The target is a FeoA family protein from Eubacteriales.

Target sequence: MVGTLVSGMMNEACKFEGTSDCSIKNLSEAEVDVEYTIKAIETDDEEMKSFLFTLGCYEGEKVTVISVLAENYVISVKDARYSIDLELAQAISV

Starting binder: GRRLWYLVRIRLIGKRPYTYEATIYRLVDGRPKYLATAELDSKRKLSLEEVARIILGRNMRVPYPPIFTFEYLSKNTIAVDVDLPN

Every structure and binding outcome here is computed, and none has been measured.

## Leucine 56

We begin by changing leucine 56 to methionine in the binder's helix, where the leucine rests against target Phe51 and Thr54. With this replacement, binding would probably be weaker than in the parent, our best design so far. Methionine only grazes those residues, perhaps because its flexible chain fills the space less snugly. We keep leucine.

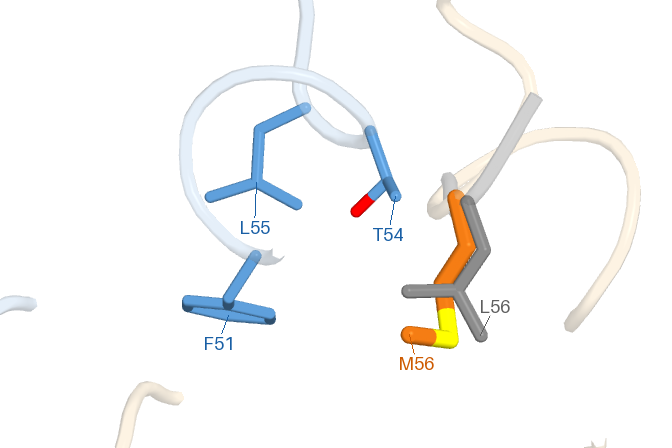
Leucine 56 to methionine near target Phe51, Thr54 and Leu55, with the old side chain gray, the new one orange and target residues blue. These views use one predicted model apiece and draw its polar contacts as dashes; the description keeps to bonds found in a majority of the models.

## Asparagine 59

In the following loop, binder Asn59 lies against target Phe53 and Tyr58. We change asparagine 59 to isoleucine. The predicted effect on binding is strongly unfavorable, and the mutant has no reliable docking position. A branched, nonpolar residue may not suit this loop's shape, so asparagine stays.

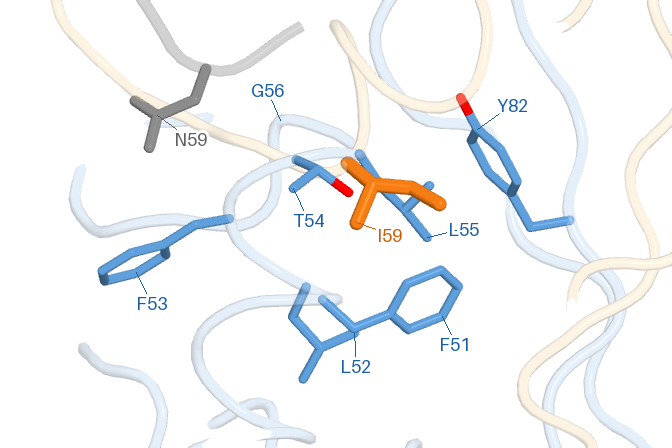
Asparagine 59 to isoleucine, overlaid on the parent's pose, near target residues including Phe53 and Thr54.

## Alanine 36

Now take alanine 36 to tryptophan, in the binder's third strand, where the methyl group meets target Phe51. Relative to the parent, the predicted interaction is much weaker. No convincing complex forms, probably because there is no room for so large a ring. Alanine remains.

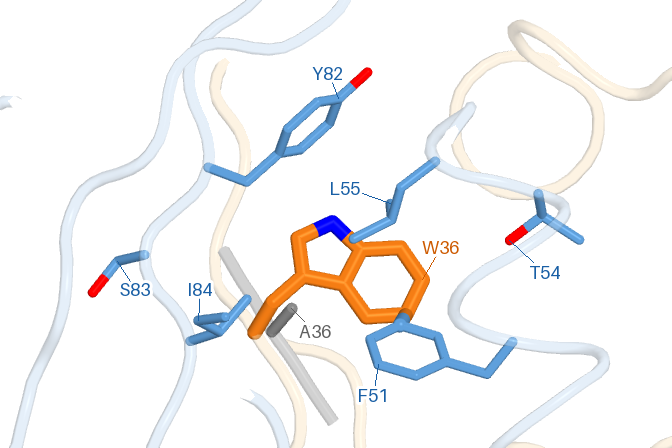
Alanine 36 to tryptophan near target Phe51, Leu55 and Tyr82.

## Threonine 37 and isoleucine 55

This mutant combines threonine 37 to isoleucine with isoleucine 55 to leucine. Binder Thr37 makes a backbone hydrogen bond with target Ser83, while Ile55, in the binder's helix, brushes target Thr54, Leu55 and Tyr82. Binding would probably be about the same. The backbone bond survives, and position 55 stays marginal. Either both replacements matter little or they cancel, and we take neither forward.

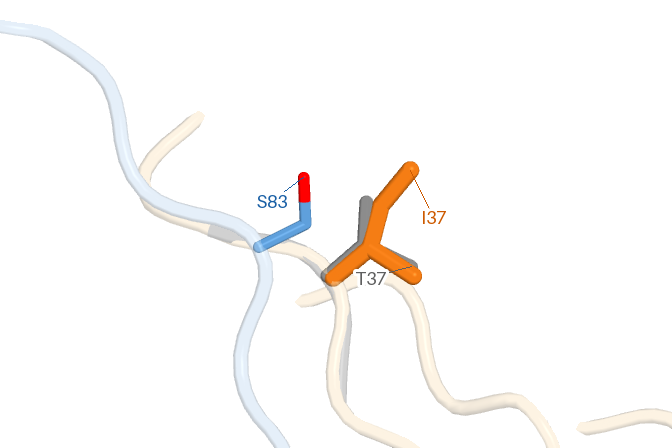
Threonine 37 to isoleucine beside target Ser83.

## Methionine 60

Next is methionine 60 to tyrosine, at a binder loop position whose backbone hydrogen-bonds to target Tyr58. The computed effect on binding is unfavorable. Tyrosine finds no lasting contact, and binder Arg58 comes away from target Lys78. The stiff ring may displace the loop, so we retain methionine.

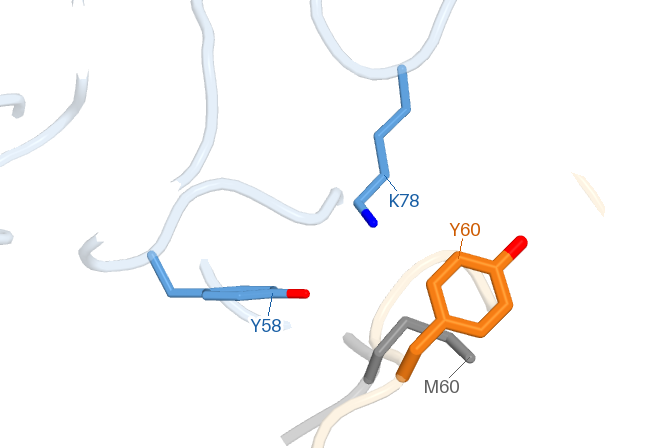
Methionine 60 to tyrosine near target Tyr58 and Lys78.

## Threonine 37 alone

We now try threonine 37 to isoleucine by itself, where the binder's backbone pairs with target Ser83. The predicted interaction is much stronger, and this mutant becomes the parent.

The backbone bond persists. Binder Arg26 and Glu39 now pack against target Glu47 and Arg81, respectively, though some helix and loop contacts lapse. Isoleucine adds no contact itself, so it may work by steadying the strand with a more hydrophobic side chain. Apparently leucine at binder position 55 masked this gain earlier.

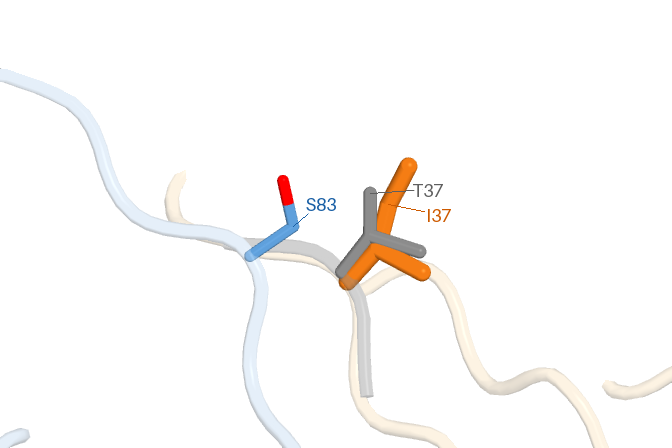
Threonine 37 to isoleucine beside target Ser83.

## Tyrosine 6 and glutamate 39

Here we pair tyrosine 6 to threonine with glutamate 39 to aspartate. Binder Tyr6, on the first strand, leans on target Phe51, and Glu39 holds target Arg81 through a backbone bond, packing and a salt bridge.

Binding would probably change little. Both shorter residues largely lose their partners, but the binder shifts, bringing its Leu4 onto target Phe51 and its Lys33 into a salt bridge with target Glu87. These contacts may compensate. The parent stands.

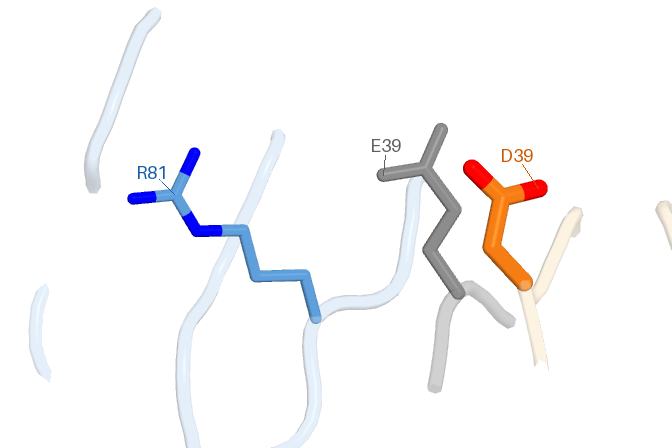
Glutamate 39 to aspartate beside target Arg81.

## Alanine 38 and arginine 61

Consider alanine 38 to histidine together with arginine 61 to lysine. In the binder, strand residue Ala38 sits against target Tyr82, and loop residue Arg61 against target Tyr58. The predicted effect is severely unfavorable, leaving no trustworthy pose. Histidine could crowd Tyr82, but we cannot separate the replacements, and both are dropped.

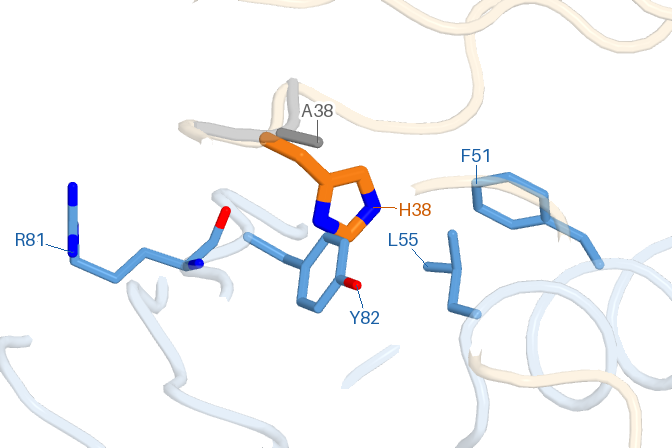
Alanine 38 to histidine, overlaid on the parent's pose, near target Phe51, Leu55, Arg81 and Tyr82.

## Isoleucine 37

Back on the binder strand that pairs with target Ser83, we change isoleucine 37 to glutamate. The modelled interaction is weaker than the parent's. The pairing holds, but binder Leu56 leaves target Thr54, and binder Met60 loses its bond to target Tyr58. This fits a preference for a hydrophobic, strand-favoring residue, and isoleucine stays.

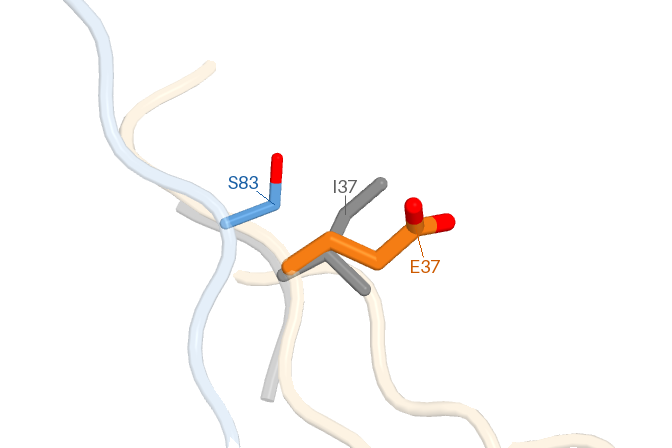
Isoleucine 37 to glutamate beside target Ser83.

## Tyrosine 64

Binder Tyr64 lies in a loop, with no persistent target contact. If we change tyrosine 64 to glycine, binding would probably improve, giving us a new parent.

Glycine makes no contact either. However, binder Tyr6 reaches target Thr54, Lys33 pairs with target Glu87, and Asn59 bonds to the backbone of target Leu55, while binder Glu39 loses its backbone bond and packing with target Arg81. A more flexible loop may let the binder settle differently.

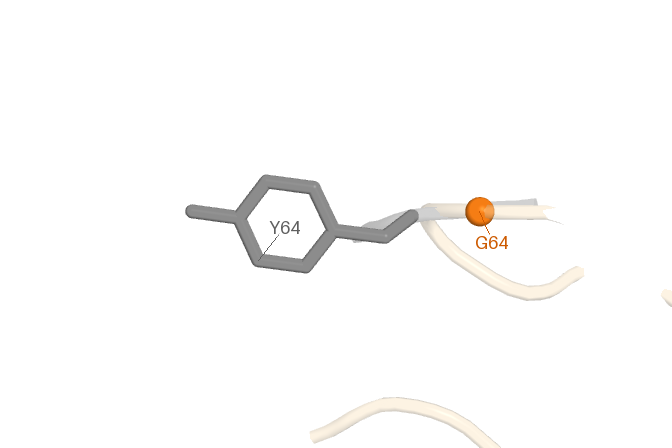
Tyrosine 64 to glycine, with no target residue close enough to draw.

## Back to leucine 56

In this parent, binder Leu56 only skims target Phe51 and Thr54. We try leucine 56 to histidine, and the predicted effect is strongly unfavorable. Histidine packs against Phe51 and hydrogen-bonds to Thr54, yet the contacts just gained by binder Tyr6, Lys33 and Asn59 disappear. A polar ring may unsettle the helix's seating, so leucine stays.

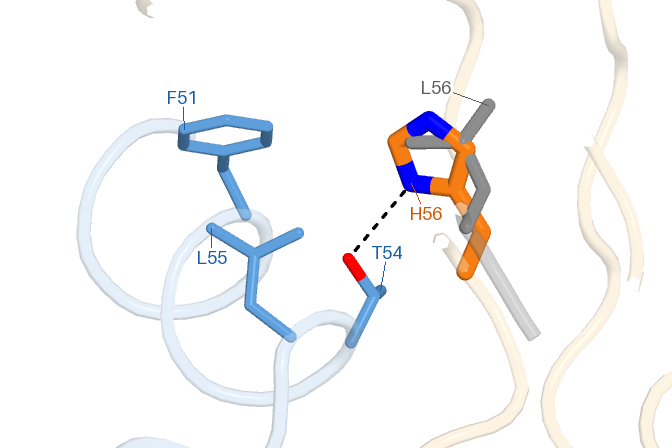
Leucine 56 to histidine near target Phe51, Thr54 and Leu55.

## Arginine 58

Binder Arg58, in the loop, now lightly touches target Ala80 and Tyr82. Changing arginine 58 to valine makes the predicted interaction far weaker, with no dependable pose. Such faint contacts hardly explain this, though a short, branched residue might distort the loop. We keep arginine.

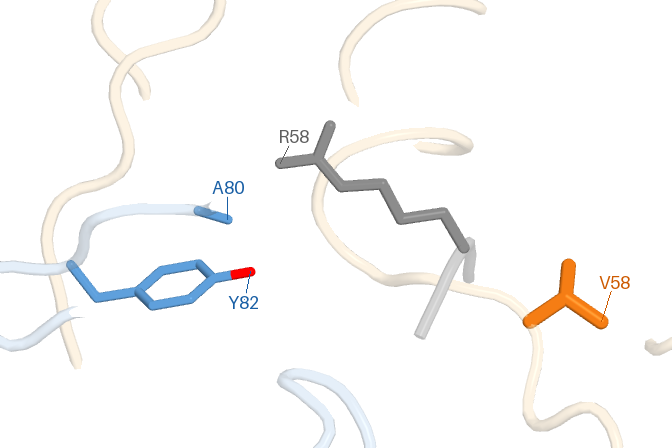
Arginine 58 to valine, overlaid on the parent's pose, near target Ala80 and Tyr82.

## Leucine 56 again

Now we try leucine 56 to threonine, at the binder's light contact with target Phe51 and Thr54. Binding would probably suffer badly. Threonine packs only against Thr54, and binder salt bridges to target Asp45 and Glu87 are lost. Taken with methionine and histidine, this suggests that leucine's shape and nonpolar character both matter, and we retain it.

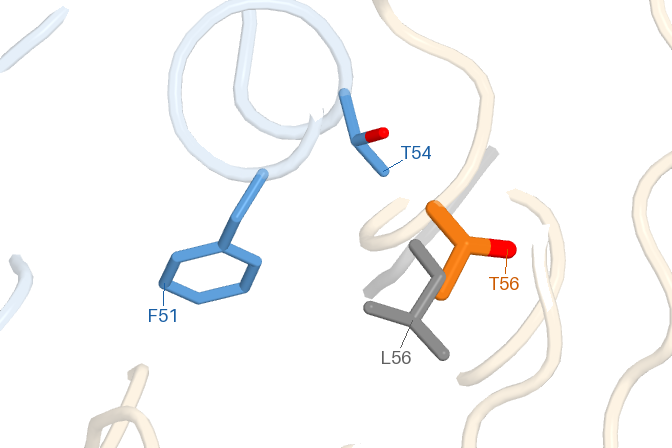
Leucine 56 to threonine near target Phe51 and Thr54.

## Leucine 27

On the binder's second strand, Leu27 just reaches target Glu47. For leucine 27 to valine, the computed effect is strongly unfavorable. Valine has no stable contact, and binder Tyr6 and Asn59 lose contacts with target Thr54 and Leu55, respectively. The cause may lie in the binder's own packing. Leucine remains.

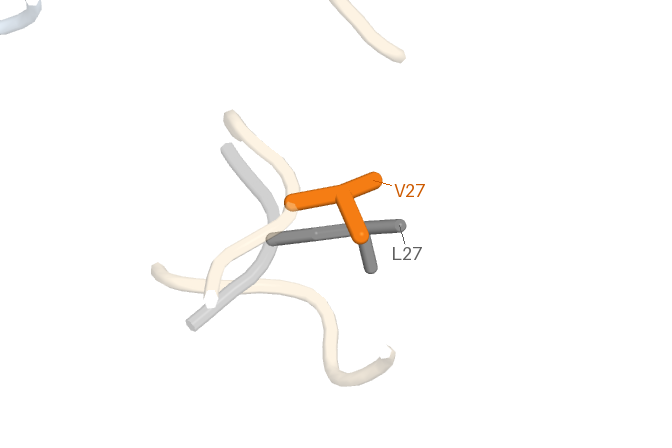
Leucine 27 to valine, with no target residue close enough to draw.

## Back to asparagine 59

Binder Asn59 now hydrogen-bonds to target Tyr82 and the Leu55 backbone, and packs against target Leu55 and Lys78. Changing asparagine 59 to glutamate makes the predicted interaction much weaker. Glutamate lies against target Phe53 instead, without those bonds. Like isoleucine, it lacks the amide that can donate a hydrogen bond to a backbone carbonyl, which may explain both results. Asparagine stays.

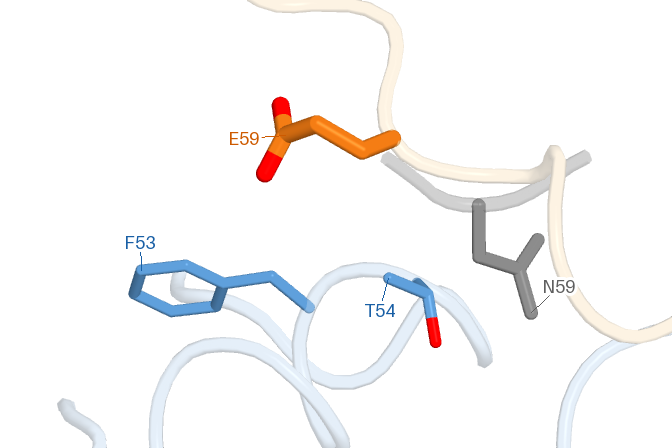
Asparagine 59 to glutamate, with the old binder overlaid on the new pose, near target Phe53 and Thr54.

## Tyrosine 6

We change tyrosine 6 to methionine, where the binder's ring spans target Phe51 and Thr54. Binding would probably weaken. Methionine keeps only Phe51, and binder Arg2 loses its hydrogen bond to target Ser50. The ring seems to cover this parent's site better, although the earlier mutant containing threonine managed without it in a shifted pose. We keep tyrosine.

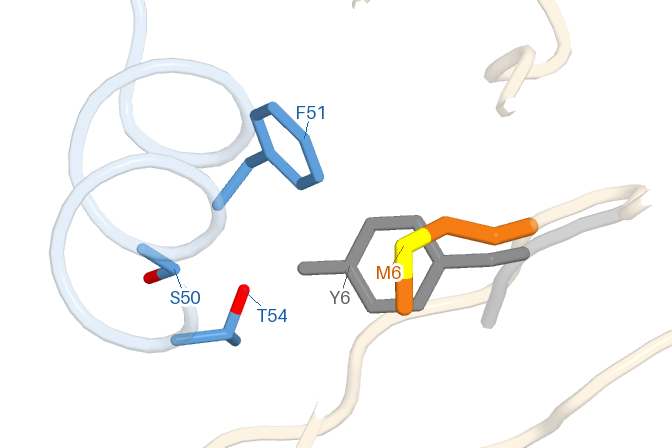
Tyrosine 6 to methionine near target Ser50, Phe51 and Thr54.

## Leucine 35 and glycine 57

This mutant joins leucine 35 to alanine with glycine 57 to serine. Binder Leu35, on the third strand, presses on target Phe51, while Gly57, in the helix, has no regular partner. The predicted effect is favorable, and both replacements enter the parent.

Alanine only brushes target Phe51 and Leu88, and serine stays clear. Binder Arg26 now packs against target Phe51, Arg2 pairs with target Glu47, and Tyr6 hydrogen-bonds to target Thr54, while some other polar contacts lapse. Alanine may make room, or serine may steady the helix, but we cannot credit either alone.

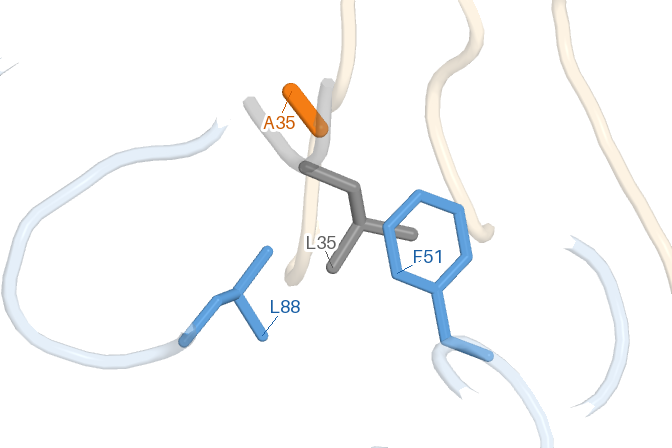
Leucine 35 to alanine near target Phe51 and Leu88.

## Lysine 15 and isoleucine 55

We combine lysine 15 to glutamate with isoleucine 55 to leucine. Binder Lys15, in a loop, has no steady partner, and Ile55 grazes target Thr54 and Tyr82. The predicted interaction is neither stronger nor weaker. Neither new residue engages much, and binder Asn59 trades its bond with target Tyr82 for others, plausibly an even exchange. We adopt neither replacement.

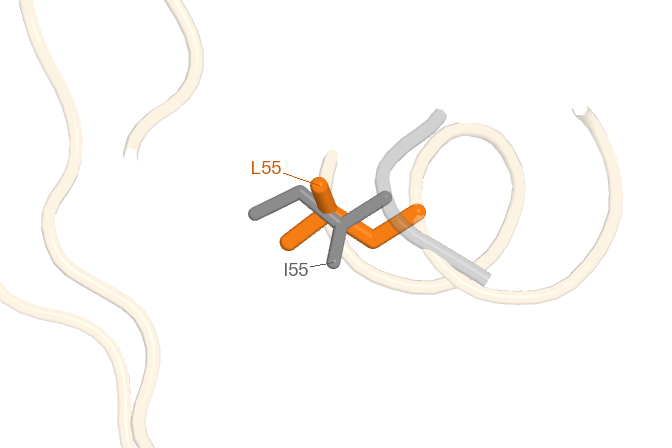
Isoleucine 55 to leucine, with no target residue close enough to draw.

The best design overall therefore carries threonine 37 to isoleucine, tyrosine 64 to glycine, leucine 35 to alanine and glycine 57 to serine. It has a confidently modelled interface and is predicted to bind far better than the starting binder.

Final binder: GRRLWYLVRIRLIGKRPYTYEATIYRLVDGRPKYAAIAELDSKRKLSLEEVARIILSRNMRVPGPPIFTFEYLSKNTIAVDVDLPN

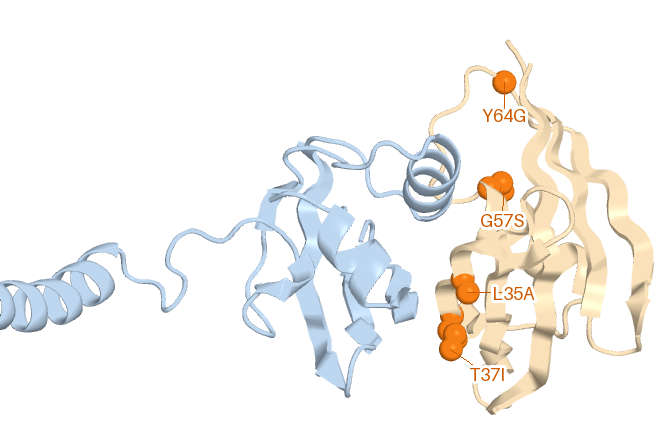
The final complex, with the target pale blue, the binder pale orange and side chains that differ from the start as orange spheres.

So what does this target want? The predictions favor covering its helical patch at Phe51, Thr54 and Leu55 with binder aromatics Tyr6 and Tyr34, a small Ala36 and a nonpolar Met60. Binder Arg2, Arg26 and Lys33 supply positive charge opposite target Glu47 and Asp45. Along the target's strand, they favor hydrophobic binder Ile37 pairing its backbone with Ser83, and a compact Ala38 against Tyr82.

In the binder's loop, they favor Arg58 and the short amide of Asn59 bonding to target Tyr82, with Arg61 reaching target Tyr58 and Glu61. Binder Leu27 and Leu56 are worth keeping despite their light contacts, as are Gly64 and the Ala35 and Ser57 pair. The predictions disfavor bulk at binder position 36, glutamate at 37 or 59, branched nonpolar residues at 58 or 59, tyrosine at 60, and polar residues at 56, even when they add a hydrogen bond.